# Antibody Fv variants against DNA damage-inducible protein I

The target is DNA damage-inducible protein I from Morganellaceae: MLRIEILFDKNALQKPTDVMLHALEAEIQRKLSPQYPDMVTRVAFSSSQRINISGTKLTQDKARIEEILEEIWQDDGWLPEQNLED

The starting Fv, numbered sequentially along each chain: VH: QVQLVQSGAEVKKPGASVKVSCKASGYMFTFFKIHWVRQAPGQGLEWMGYIDPYDGDTSYHQNFKDRVTMTRDTSISTAYMELSRLRSDDTAVYYCARQGFSEEYDYVMKIWGQGTTVTVSS VL: DIVMSQSPSSLSASVGDRVTITCKSSQSIYDSDAGDDLLAWYQQKPGKSPKLLIYWAILRFSGVPDRFSGSGSGTDFTLTISSLQPEDFATYYCQQGYSGRTFGQGTKLEIK

Computed backbone of the complex, before any changes:
């Protein structure tokens, strides 16, 4: 069972909003759940930062999952539309 | 777009120091190690070390550990490499490079800066 | 340091040729915790930054053409270009990540 945990430091000067965390988790599920339908995700604040990908030992699966996550992080198209940005 | 943009070319005299900057954009700076790699003219690539921008922890290659200092400023998403007591054979292009997405890929240099030419001459 | 020895140091070839470059490490770079060999291949064109081609010895990085493939394990590794294209003239480096980081000396690929 694929598990993806992305933790942001709650005390960091530059951190996402709660809305951004939920949007990120939704996009991860949208991109990966077709191939990993029983996957579990946790995108949250914590006392320290962490990226953990577990529940698969196949090198090729880990590499493909990393590339998809990188694309999500590089592409801000999953971010909620914001009418009040400066 | 993930990008590493380095400071401009430097000309130094032997015995001086140089500090090269590497500004990151398009990702969460603290999540990924920054490697420093140099290349003397006509020569191969030489790994110098890395910094973890989260806590500032560093790992230096033995050949540089007495002369190199790697630092970062998380408020401006910038890593620095300072090389002291320069010699003529320190003339090289200095690159910063970001690791792959997870710890299992931290040895992989996935995103590279454009390079900074440092010339050490009398 | 783990020494990475590439062969050949330089190579002349024609468009369409199959090219192989070997890389040998002075000790095993297989990481039992990762379950893989910690080896990467890079391409560098004159005046440009290196570009990642292959990691974990065998996996093509995103956007790298199918003609590039990696193989090998333990101490002996190979980069293969199955049908050489004009844009493939470059210098190629292997790099280990098992203990510190070490690059091979490079293989310069030139058009014949």
């Amino acid at each position: 069972m694929l598990r993806i945990e992305i933790l942001f430091d709650k005390n960091a000067l530059q951190k996402p909003t709660d809305v951004m965390l939920h949007a990120l988790e939704a996009e991860i599920q949208r991109k990966l759940s077709p191939q990993y339908p029983d996957m579990v995700t946790r995108v949250a604040f914590s006392s320290s930062q962490r990226i953990n990908i577990s529940g698969t030992k196949l090198t090729q699966d880990k590499a493909r999952i990393e590339e998809i996550l990188e694309e999500i992080w590089q592409d801000d198209g999953w971010l909620p539309e914001q009418n009040l940005e400066d | 777009q993930v990008q590493l943009v380095q400071s401009g070319a430097e000309v130094k005299k032997p015995g001086a120091s140089v500090k090269v900057s590497c500004k990151a954009s398009g990702y969460m700076f603290t999540f990924f190690k920054i490697h420093w790699v140099r290349q003397a003219p006509g020569q191969g690539l030489e790994w110098m070390g890395y910094i973890d921008p989260y806590d500032g922890d560093t790992s230096y290659h033995q050949n540089f550990k007495d002369r190199v200092t790697m630092t970062r400023d998380t408020s401006i998403s910038t890593a620095y490499m300072e090389l002291s007591r320069l010699r003529s054979d320190d003339t090289a292009v200095y690159y910063c490079a970001r690791q792959g997405f997870s710890e299992e890929y931290d040895y992989v240099m996935k995103i590279w800066g454009q390079g900074t030419t440092v010339t050490v001459s009398s | 340091d783990i020494v990475m020895s590439q062969s050949p140091s330089s190579l002349s070839a024609s468009v369409g040729d199959r090219v192989t470059i070997t890389c040998k490490s002075s000790q095993s770079i297989y990481d039992s915790d990762a379950g893989d060999d910690l080896l990467a291949w890079y391409q560098q064109k004159p005046g440009k930054s290196p570009k990642l081609l292959i990691y974990w010895a065998i996996l093509r990085f995103s956007g790298v053409p199918d003609r590039f493939s990696g193989s090998g394990s333990g101490t002996d590794f190979t980069l293969t270009i199955s049908s050489l294209q004009p844009e493939d003239f470059a210098t190629y480096y292997c790099q280990q990540g098992y203990s510190g980081r070490t690059f091979g000396q490079g293989t310069k690929l030139e058009i014949k």

All structures and binding effects described here come from computational prediction, not from laboratory measurement.

## L:Asp36Asn

L:Asp36, in CDR-L1, hydrogen-bonds to and rests against target Thr59 (H: and L: mark the binder's heavy and light chains, and target residues have no prefix). In the prediction, L:Asp36Asn appears inconsequential for binding, so the starting design stays. The asparagine only grazes Thr59, which suggests that the original hydrogen bond contributes little.

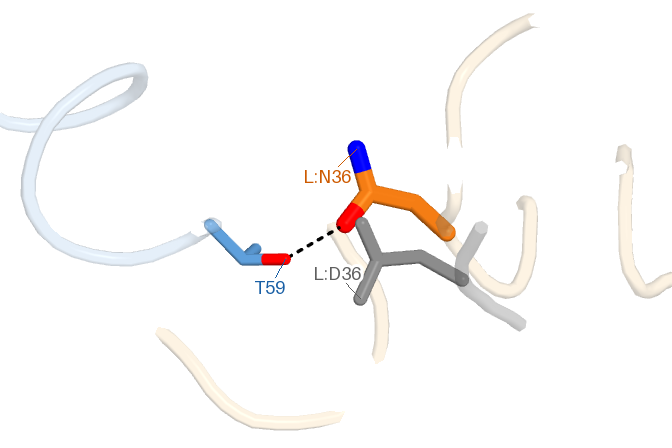
L:Asp36Asn beside Thr59, with the old side chain gray, the new one orange and the target residue blue. Here and below, any dashes link polar atoms that lie close in one sampled model; a bond that most other predictions lack is treated as absent in the text.

## L:Phe61Ala

L:Phe61, in CDR-L2, lies against Glu67 on a target helix. Predicted binding by the L:Phe61Ala mutant resembles that of the starting design, and it is not kept. Alanine makes no lasting contact with the target, so the ring seems dispensable.

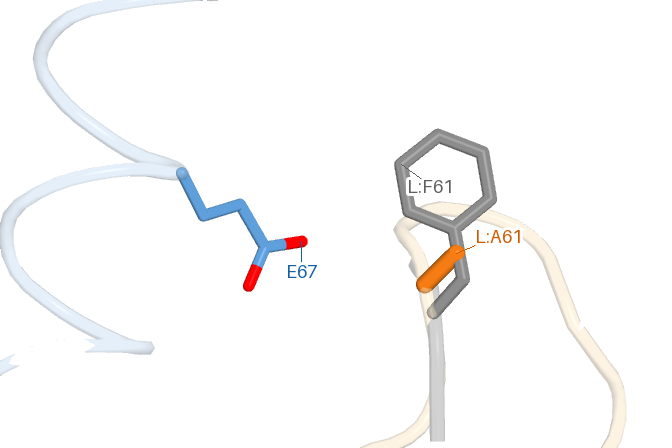
L:Phe61Ala with target Glu67.

## H:Arg98Thr

H:Arg98, in CDR-H3, forms a salt bridge with Glu70. For H:Arg98Thr, the predicted binding verdict is strongly unfavorable, and arginine stays. The mutant cannot be placed reliably on the target. Threonine is short and uncharged, making loss of the salt bridge a likely cause, although a change in loop shape could also contribute.

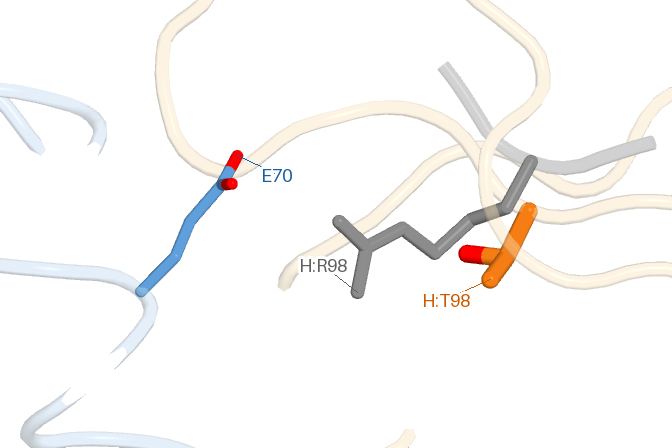
H:Arg98Thr with target Glu70.

## L:Asp36Leu

L:Asp36Leu puts a hydrocarbon side chain in place of the aspartate that hydrogen-bonds to Thr59. It is modelled as an affinity-neutral change and is set aside. Leucine still lies against Thr59. L:Trp56 gains contact with Ala63, while H:Phe32 leaves Ile51 and L:Leu59 leaves Thr59. As with asparagine, the result suggests that this design needs no charge here.

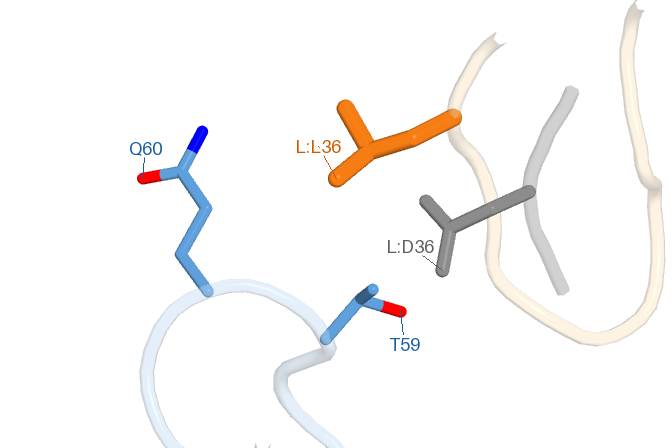
L:Asp36Leu with target Thr59 and Gln60.

## H:Thr30Tyr

H:Thr30, in CDR-H1, holds Gln49 through backbone and side-chain hydrogen bonds. H:Thr30Tyr appears detrimental to predicted binding and is dropped. The modelled complex is too uncertain to show new contacts. A bulky ring probably cannot put its hydroxyl where the short threonine meets this target loop.

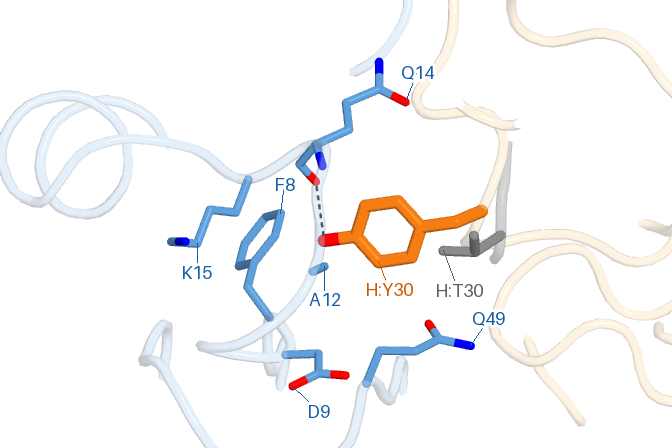
H:Thr30Tyr with target residues including Phe8, Asp9 and Gln49.

## H:Arg98Asn + L:Gly35Tyr

This mutant replaces the arginine paired with Glu70 and a CDR-L1 glycine that only brushes Thr59. Its computed binding trails that of the starting design by a wide margin, and neither replacement is kept. No dependable bound arrangement emerges. Losing the salt bridge could be enough, as H:Arg98Thr suggests, but the tyrosine's share cannot be separated out.

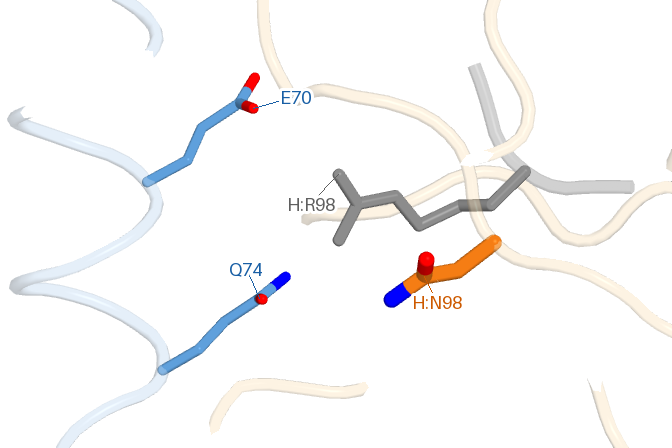
H:Arg98Asn with target Glu70 and Gln74.

## H:Tyr105Phe

H:Tyr105Phe removes the hydroxyl from a CDR-H3 ring that leans on Glu66. The predicted binding verdict is neutral, and the starting design stands. Phenylalanine touches both Glu66 and Ala63, while L:Trp56 gains Ala63 and H:Phe32 loses Ile51. The tyrosine hydroxyl seems to add little.

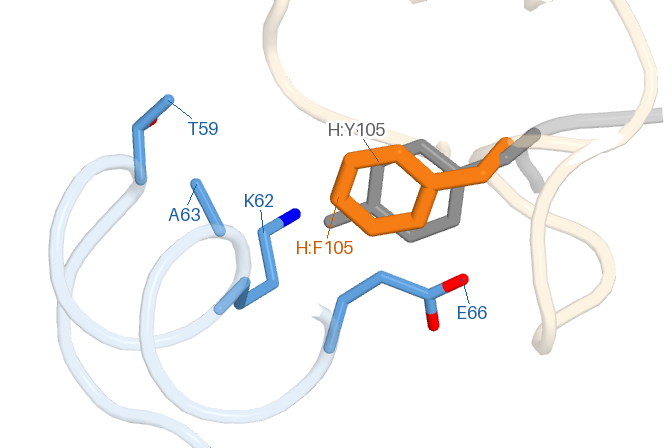
H:Tyr105Phe with target Thr59, Lys62, Ala63 and Glu66.

## H:Thr30Asn

H:Thr30Asn exchanges the threonine bonded to Gln49 for a small amide. The change is predicted to be affinity-neutral and is not adopted. Asparagine reproduces the backbone and side-chain hydrogen bonds to Gln49. Taken with the tyrosine mutant, this suggests that a compact polar side chain suits the position.

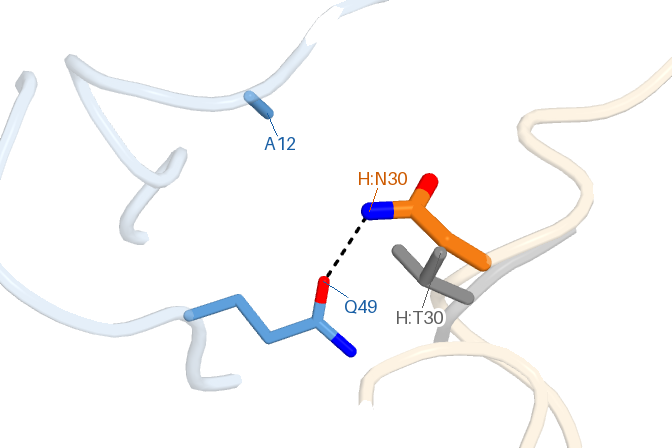
H:Thr30Asn with target Ala12 and Gln49.

## H:Met28Phe + H:Lys110Arg

H:Met28, in CDR-H1, touches Phe8, and H:Lys110, in CDR-H3, forms salt bridges with Glu67 and Glu70. Together, the replacements appear beneficial to predicted binding, and both are carried forward in the best design so far.

H:Phe28 reaches Pro16 and Trp73 as well as Phe8, while H:Arg110 lies along Glu70 and pairs with its charge. H:Ser77 gains a hydrogen bond to Gln14, and Thr59 loses its hydrogen bond with L:Asp36 and its contact with L:Leu59. A rigid ring plausibly fills the aromatic and proline surface better than methionine does, but this mutant alone cannot assign the credit.

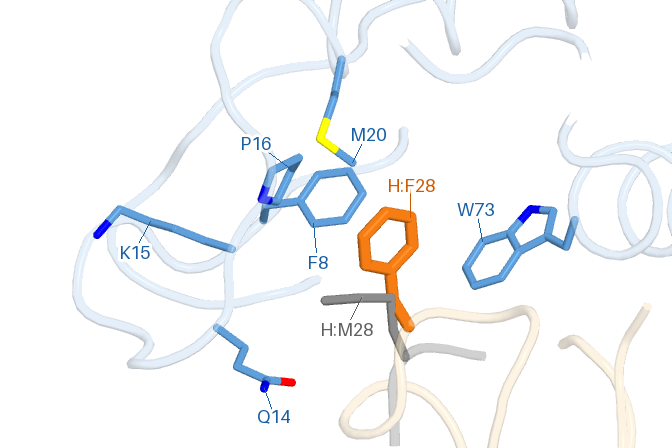
H:Met28Phe with target residues including Phe8, Pro16 and Trp73.

## L:Phe61Val

In the updated design, L:Phe61 only skims Glu67. Predicted binding by the L:Phe61Val mutant surpasses that of the best design so far, and valine is carried forward.

Valine is just as marginal a contact. The differences lie in CDR-H3, where H:Phe101 gains backbone hydrogen bonds to Glu66 and Glu70 while losing its packing against Glu66, and H:Ser102 gains a backbone hydrogen bond to Glu66. The benefit may be indirect. Local contacts do not explain why valine helps when alanine, in the starting design, does not.

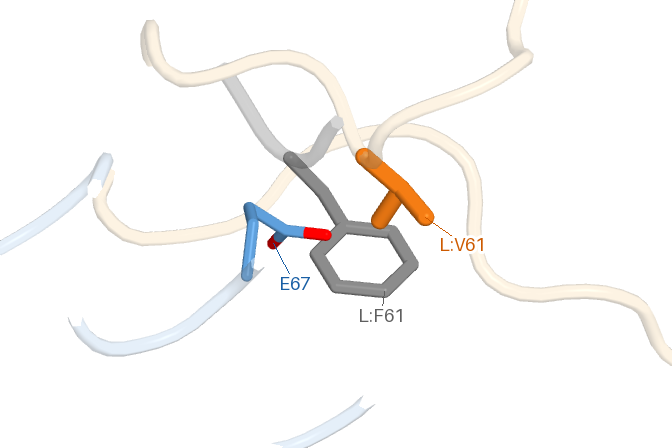
L:Phe61Val with target Glu67.

## H:Phe28Val + H:Gln99Leu

H:Phe28 now sits against Phe8, Pro16, Trp73 and Leu84, whereas H:Gln99, in CDR-H3, hardly reaches Glu70. For the double replacement, the computed binding verdict is strongly unfavorable, and it is discarded. The prediction yields no trustworthy complex. Valine may be too short to span the hydrophobic patch, leucine may disturb CDR-H3, or both may be at work.

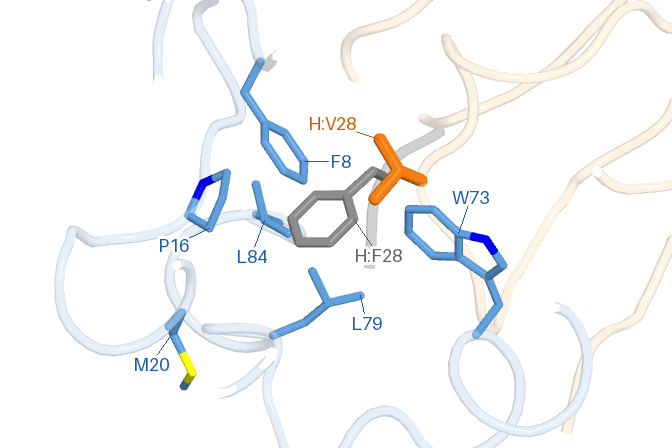
H:Phe28Val with target residues including Phe8, Pro16, Trp73 and Leu84.

## L:Leu59Ala

L:Leu59Ala shortens a CDR-L2 side chain that at this stage rests on Ala63. It is modelled as an affinity-enhancing change and is kept.

Alanine has little contact with Ala63, but L:Tyr55 now meets that residue, and L:Asp36 gains a salt bridge with Lys62. H:Phe101 picks up Ile6 while giving up Ile53 and its packing and backbone bond with Glu70. Less bulk may let the light chain settle more comfortably against the helix.

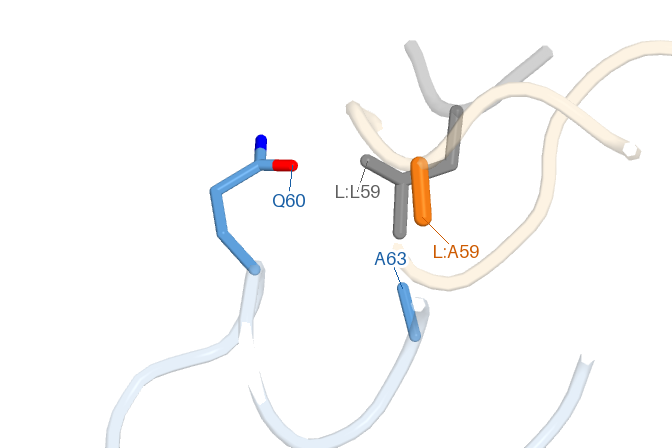
L:Leu59Ala with target Gln60 and Ala63.

## H:Phe31Val + H:Arg98Gln

H:Phe31, in CDR-H1, covers Phe8, Gln49 and Ile51, and H:Arg98 pairs with Glu70. In the prediction, replacing both appears highly detrimental to binding, so both stay. The mutant's position on the target is unresolved. Every mutant lacking H:Arg98 shows a similarly large loss, so this one does not establish how much the H:Phe31 ring matters.

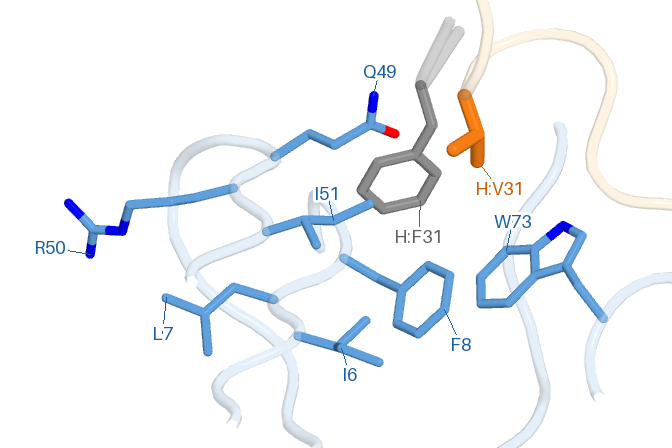
H:Phe31Val with target residues including Phe8, Gln49 and Ile51.

## H:Phe28Trp + L:Ala59Glu

This mutant enlarges the ring that touches Phe8, Pro16 and Trp73, and puts an acid where L:Ala59 just reaches Ala63. Its predicted binding trails that of the best design so far, and it is not kept.

Tryptophan adds Lys15 and Met20 to the ring's contacts, and glutamate lies against Ala63. H:Phe101 regains Glu70, and H:Tyr105 bonds to the Lys62 backbone. However, Lys62 loses its backbone hydrogen bond with L:Ala34 and its salt bridge with L:Asp36, and L:Trp56 leaves Ala63. Either larger side chain could be shifting the light chain, at a cost that the added contacts do not repay.

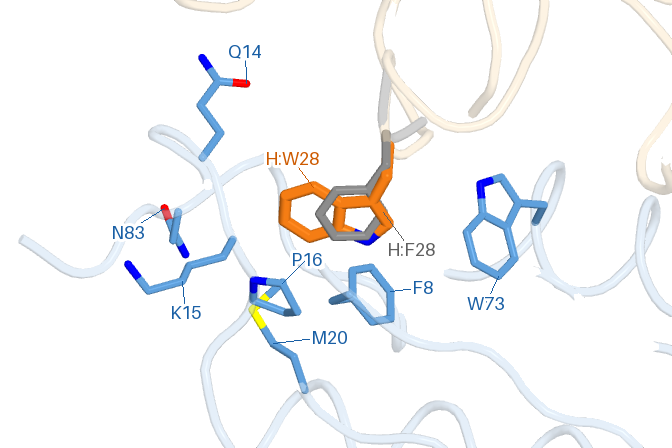
H:Phe28Trp with target residues including Phe8, Lys15, Pro16, Met20 and Trp73.

## H:Phe28Arg + H:Tyr105His

H:Phe28 spans Phe8, Pro16 and Trp73, while H:Tyr105 rests on Glu66. For this pair of replacements, the modelled binding verdict is strongly unfavorable, and neither is adopted.

Arginine retains only Phe8, whereas histidine stays against Glu66 and adds a hydrogen bond to it. H:Phe101 trades Ile6 for Glu70, and the hydrogen bonds from H:Tyr54 to the Gln49 backbone and from H:Ser77 to Gln14 disappear. A charge on the hydrophobic patch is a plausible cause, though histidine is not tested alone.

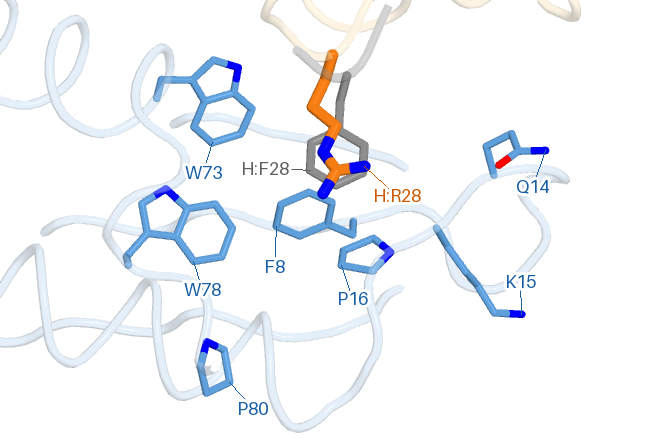
H:Phe28Arg with target residues including Phe8, Pro16 and Trp73.

## H:Tyr105Ser

H:Tyr105Ser swaps the ring lying on Glu66 for a small side chain with a hydroxyl. It is predicted to be an affinity-enhancing change and is carried forward.

Serine hydrogen-bonds to Glu66. H:Phe101 leaves Ile6 but gains packing with Ile53 and Glu66 and a backbone hydrogen bond to Glu70. The backbone bond from H:Ser102 to Glu66 is lost, as is the bond from L:Tyr55 to the Ala63 backbone. A small donor probably suits the carboxylate and leaves the loop room to settle, which phenylalanine would not. Histidine also bonds to Glu66, but its effect is confounded by H:Phe28Arg.

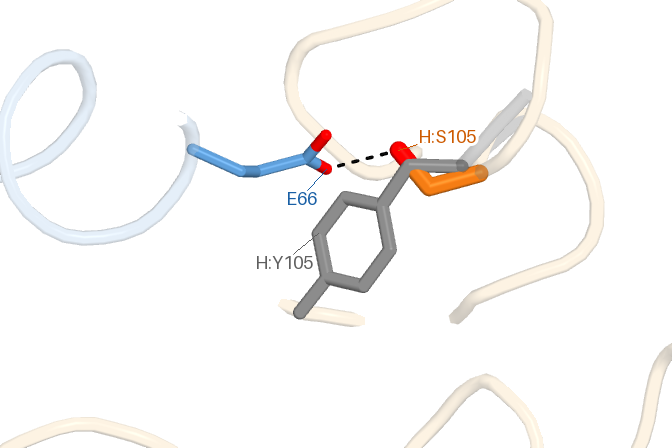
H:Tyr105Ser with target Glu66.

## L:Arg60Glu

L:Arg60Glu reverses the charge of a CDR-L2 residue in only glancing contact with Glu67. It appears inconsequential for predicted binding, and arginine stays. Glutamate is equally peripheral, while L:Tyr55 gains packing and a hydrogen bond with Ala63, and L:Ile58 loses Gln60. The position is probably too far from the acidic helix face for its charge to matter.

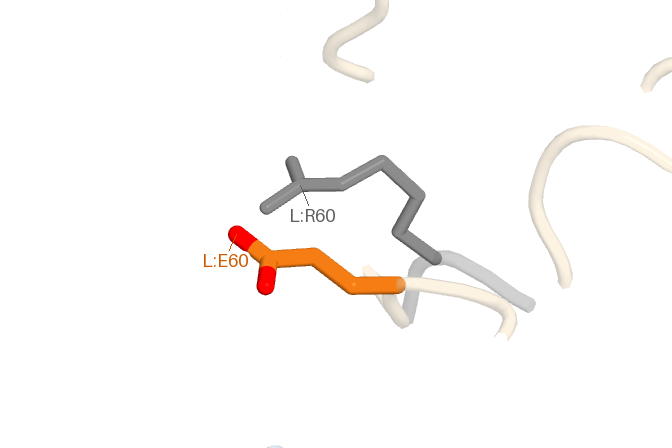
L:Arg60Glu, with no target residue near enough to be drawn.

## H:Arg110Lys

H:Arg110 now forms salt bridges with Glu67 and Glu70 and lies against the latter, and this replacement restores the starting lysine. Computed binding by the mutant resembles that of the best design so far, so arginine is retained.

Lysine makes the same contacts, although H:Phe101 loses its backbone bond to Glu70 and L:Tyr55 leaves Glu66. Either cation seems to serve. This points to H:Met28Phe as the likelier source of the earlier joint gain, with the caveat that the surrounding design has since changed.

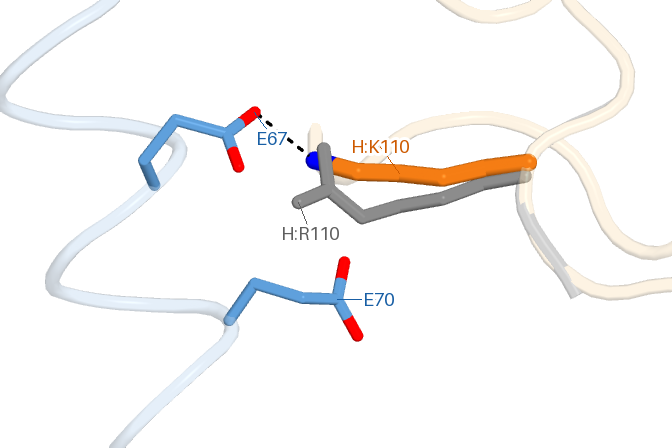
H:Arg110Lys with target Glu67 and Glu70.

## H:Met28Phe + H:Tyr105Ser + H:Lys110Arg + L:Leu59Ala + L:Phe61Val

The best design overall carries these five replacements. Its predicted binding is far better than that of the starting design, and its interface is modelled with confidence.

Its sequence: VH: QVQLVQSGAEVKKPGASVKVSCKASGYFFTFFKIHWVRQAPGQGLEWMGYIDPYDGDTSYHQNFKDRVTMTRDTSISTAYMELSRLRSDDTAVYYCARQGFSEESDYVMRIWGQGTTVTVSS VL: DIVMSQSPSSLSASVGDRVTITCKSSQSIYDSDAGDDLLAWYQQKPGKSPKLLIYWAIARVSGVPDRFSGSGSGTDFTLTISSLQPEDFATYYCQQGYSGRTFGQGTKLEIK

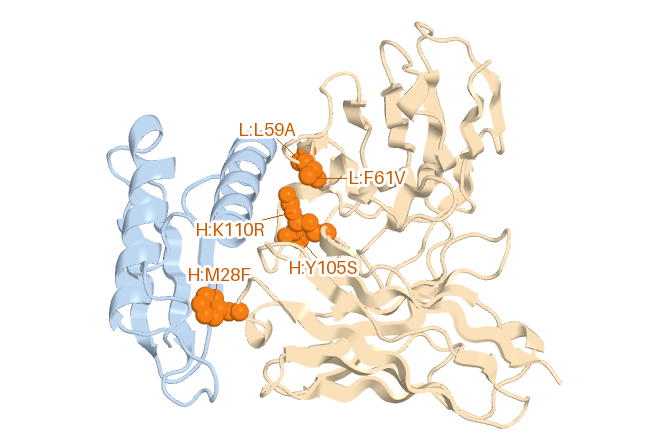
The whole final complex, with the target pale blue, the binder pale orange and side chains that differ from the start as orange spheres.

The predictions favor a binder that covers the target's hydrophobic surface with aromatic rings and meets its acidic helix with cations and hydrogen-bond donors. H:Phe28 spans Phe8, Pro16 and Trp73, while H:Phe31, H:Phe32 and H:Phe101 gather around Ile51, though the case for those three rests on contacts alone. H:Arg98, paired with Glu70, is the clearest residue to preserve. Either arginine or lysine at H:110 serves Glu67 and Glu70.

Small polar side chains are favored at H:30, where threonine or asparagine bonds to Gln49, and at H:105, where serine bonds to Glu66. In the light chain, the predictions prefer alanine at L:59 and valine at L:61, leaving L:Tyr55 and L:Trp56 to lie along the helix. L:60 tolerates charge reversal. L:36 tolerates neutral residues in the starting design, but is untested once it joins H:Glu104 in pairing with Lys62.

The predictions argue against removing H:Arg98 or placing a large ring at H:30. Valine, arginine and tryptophan at H:28 and glutamate at L:59 also call for caution, although each fares poorly only in a mutant that carries a second replacement.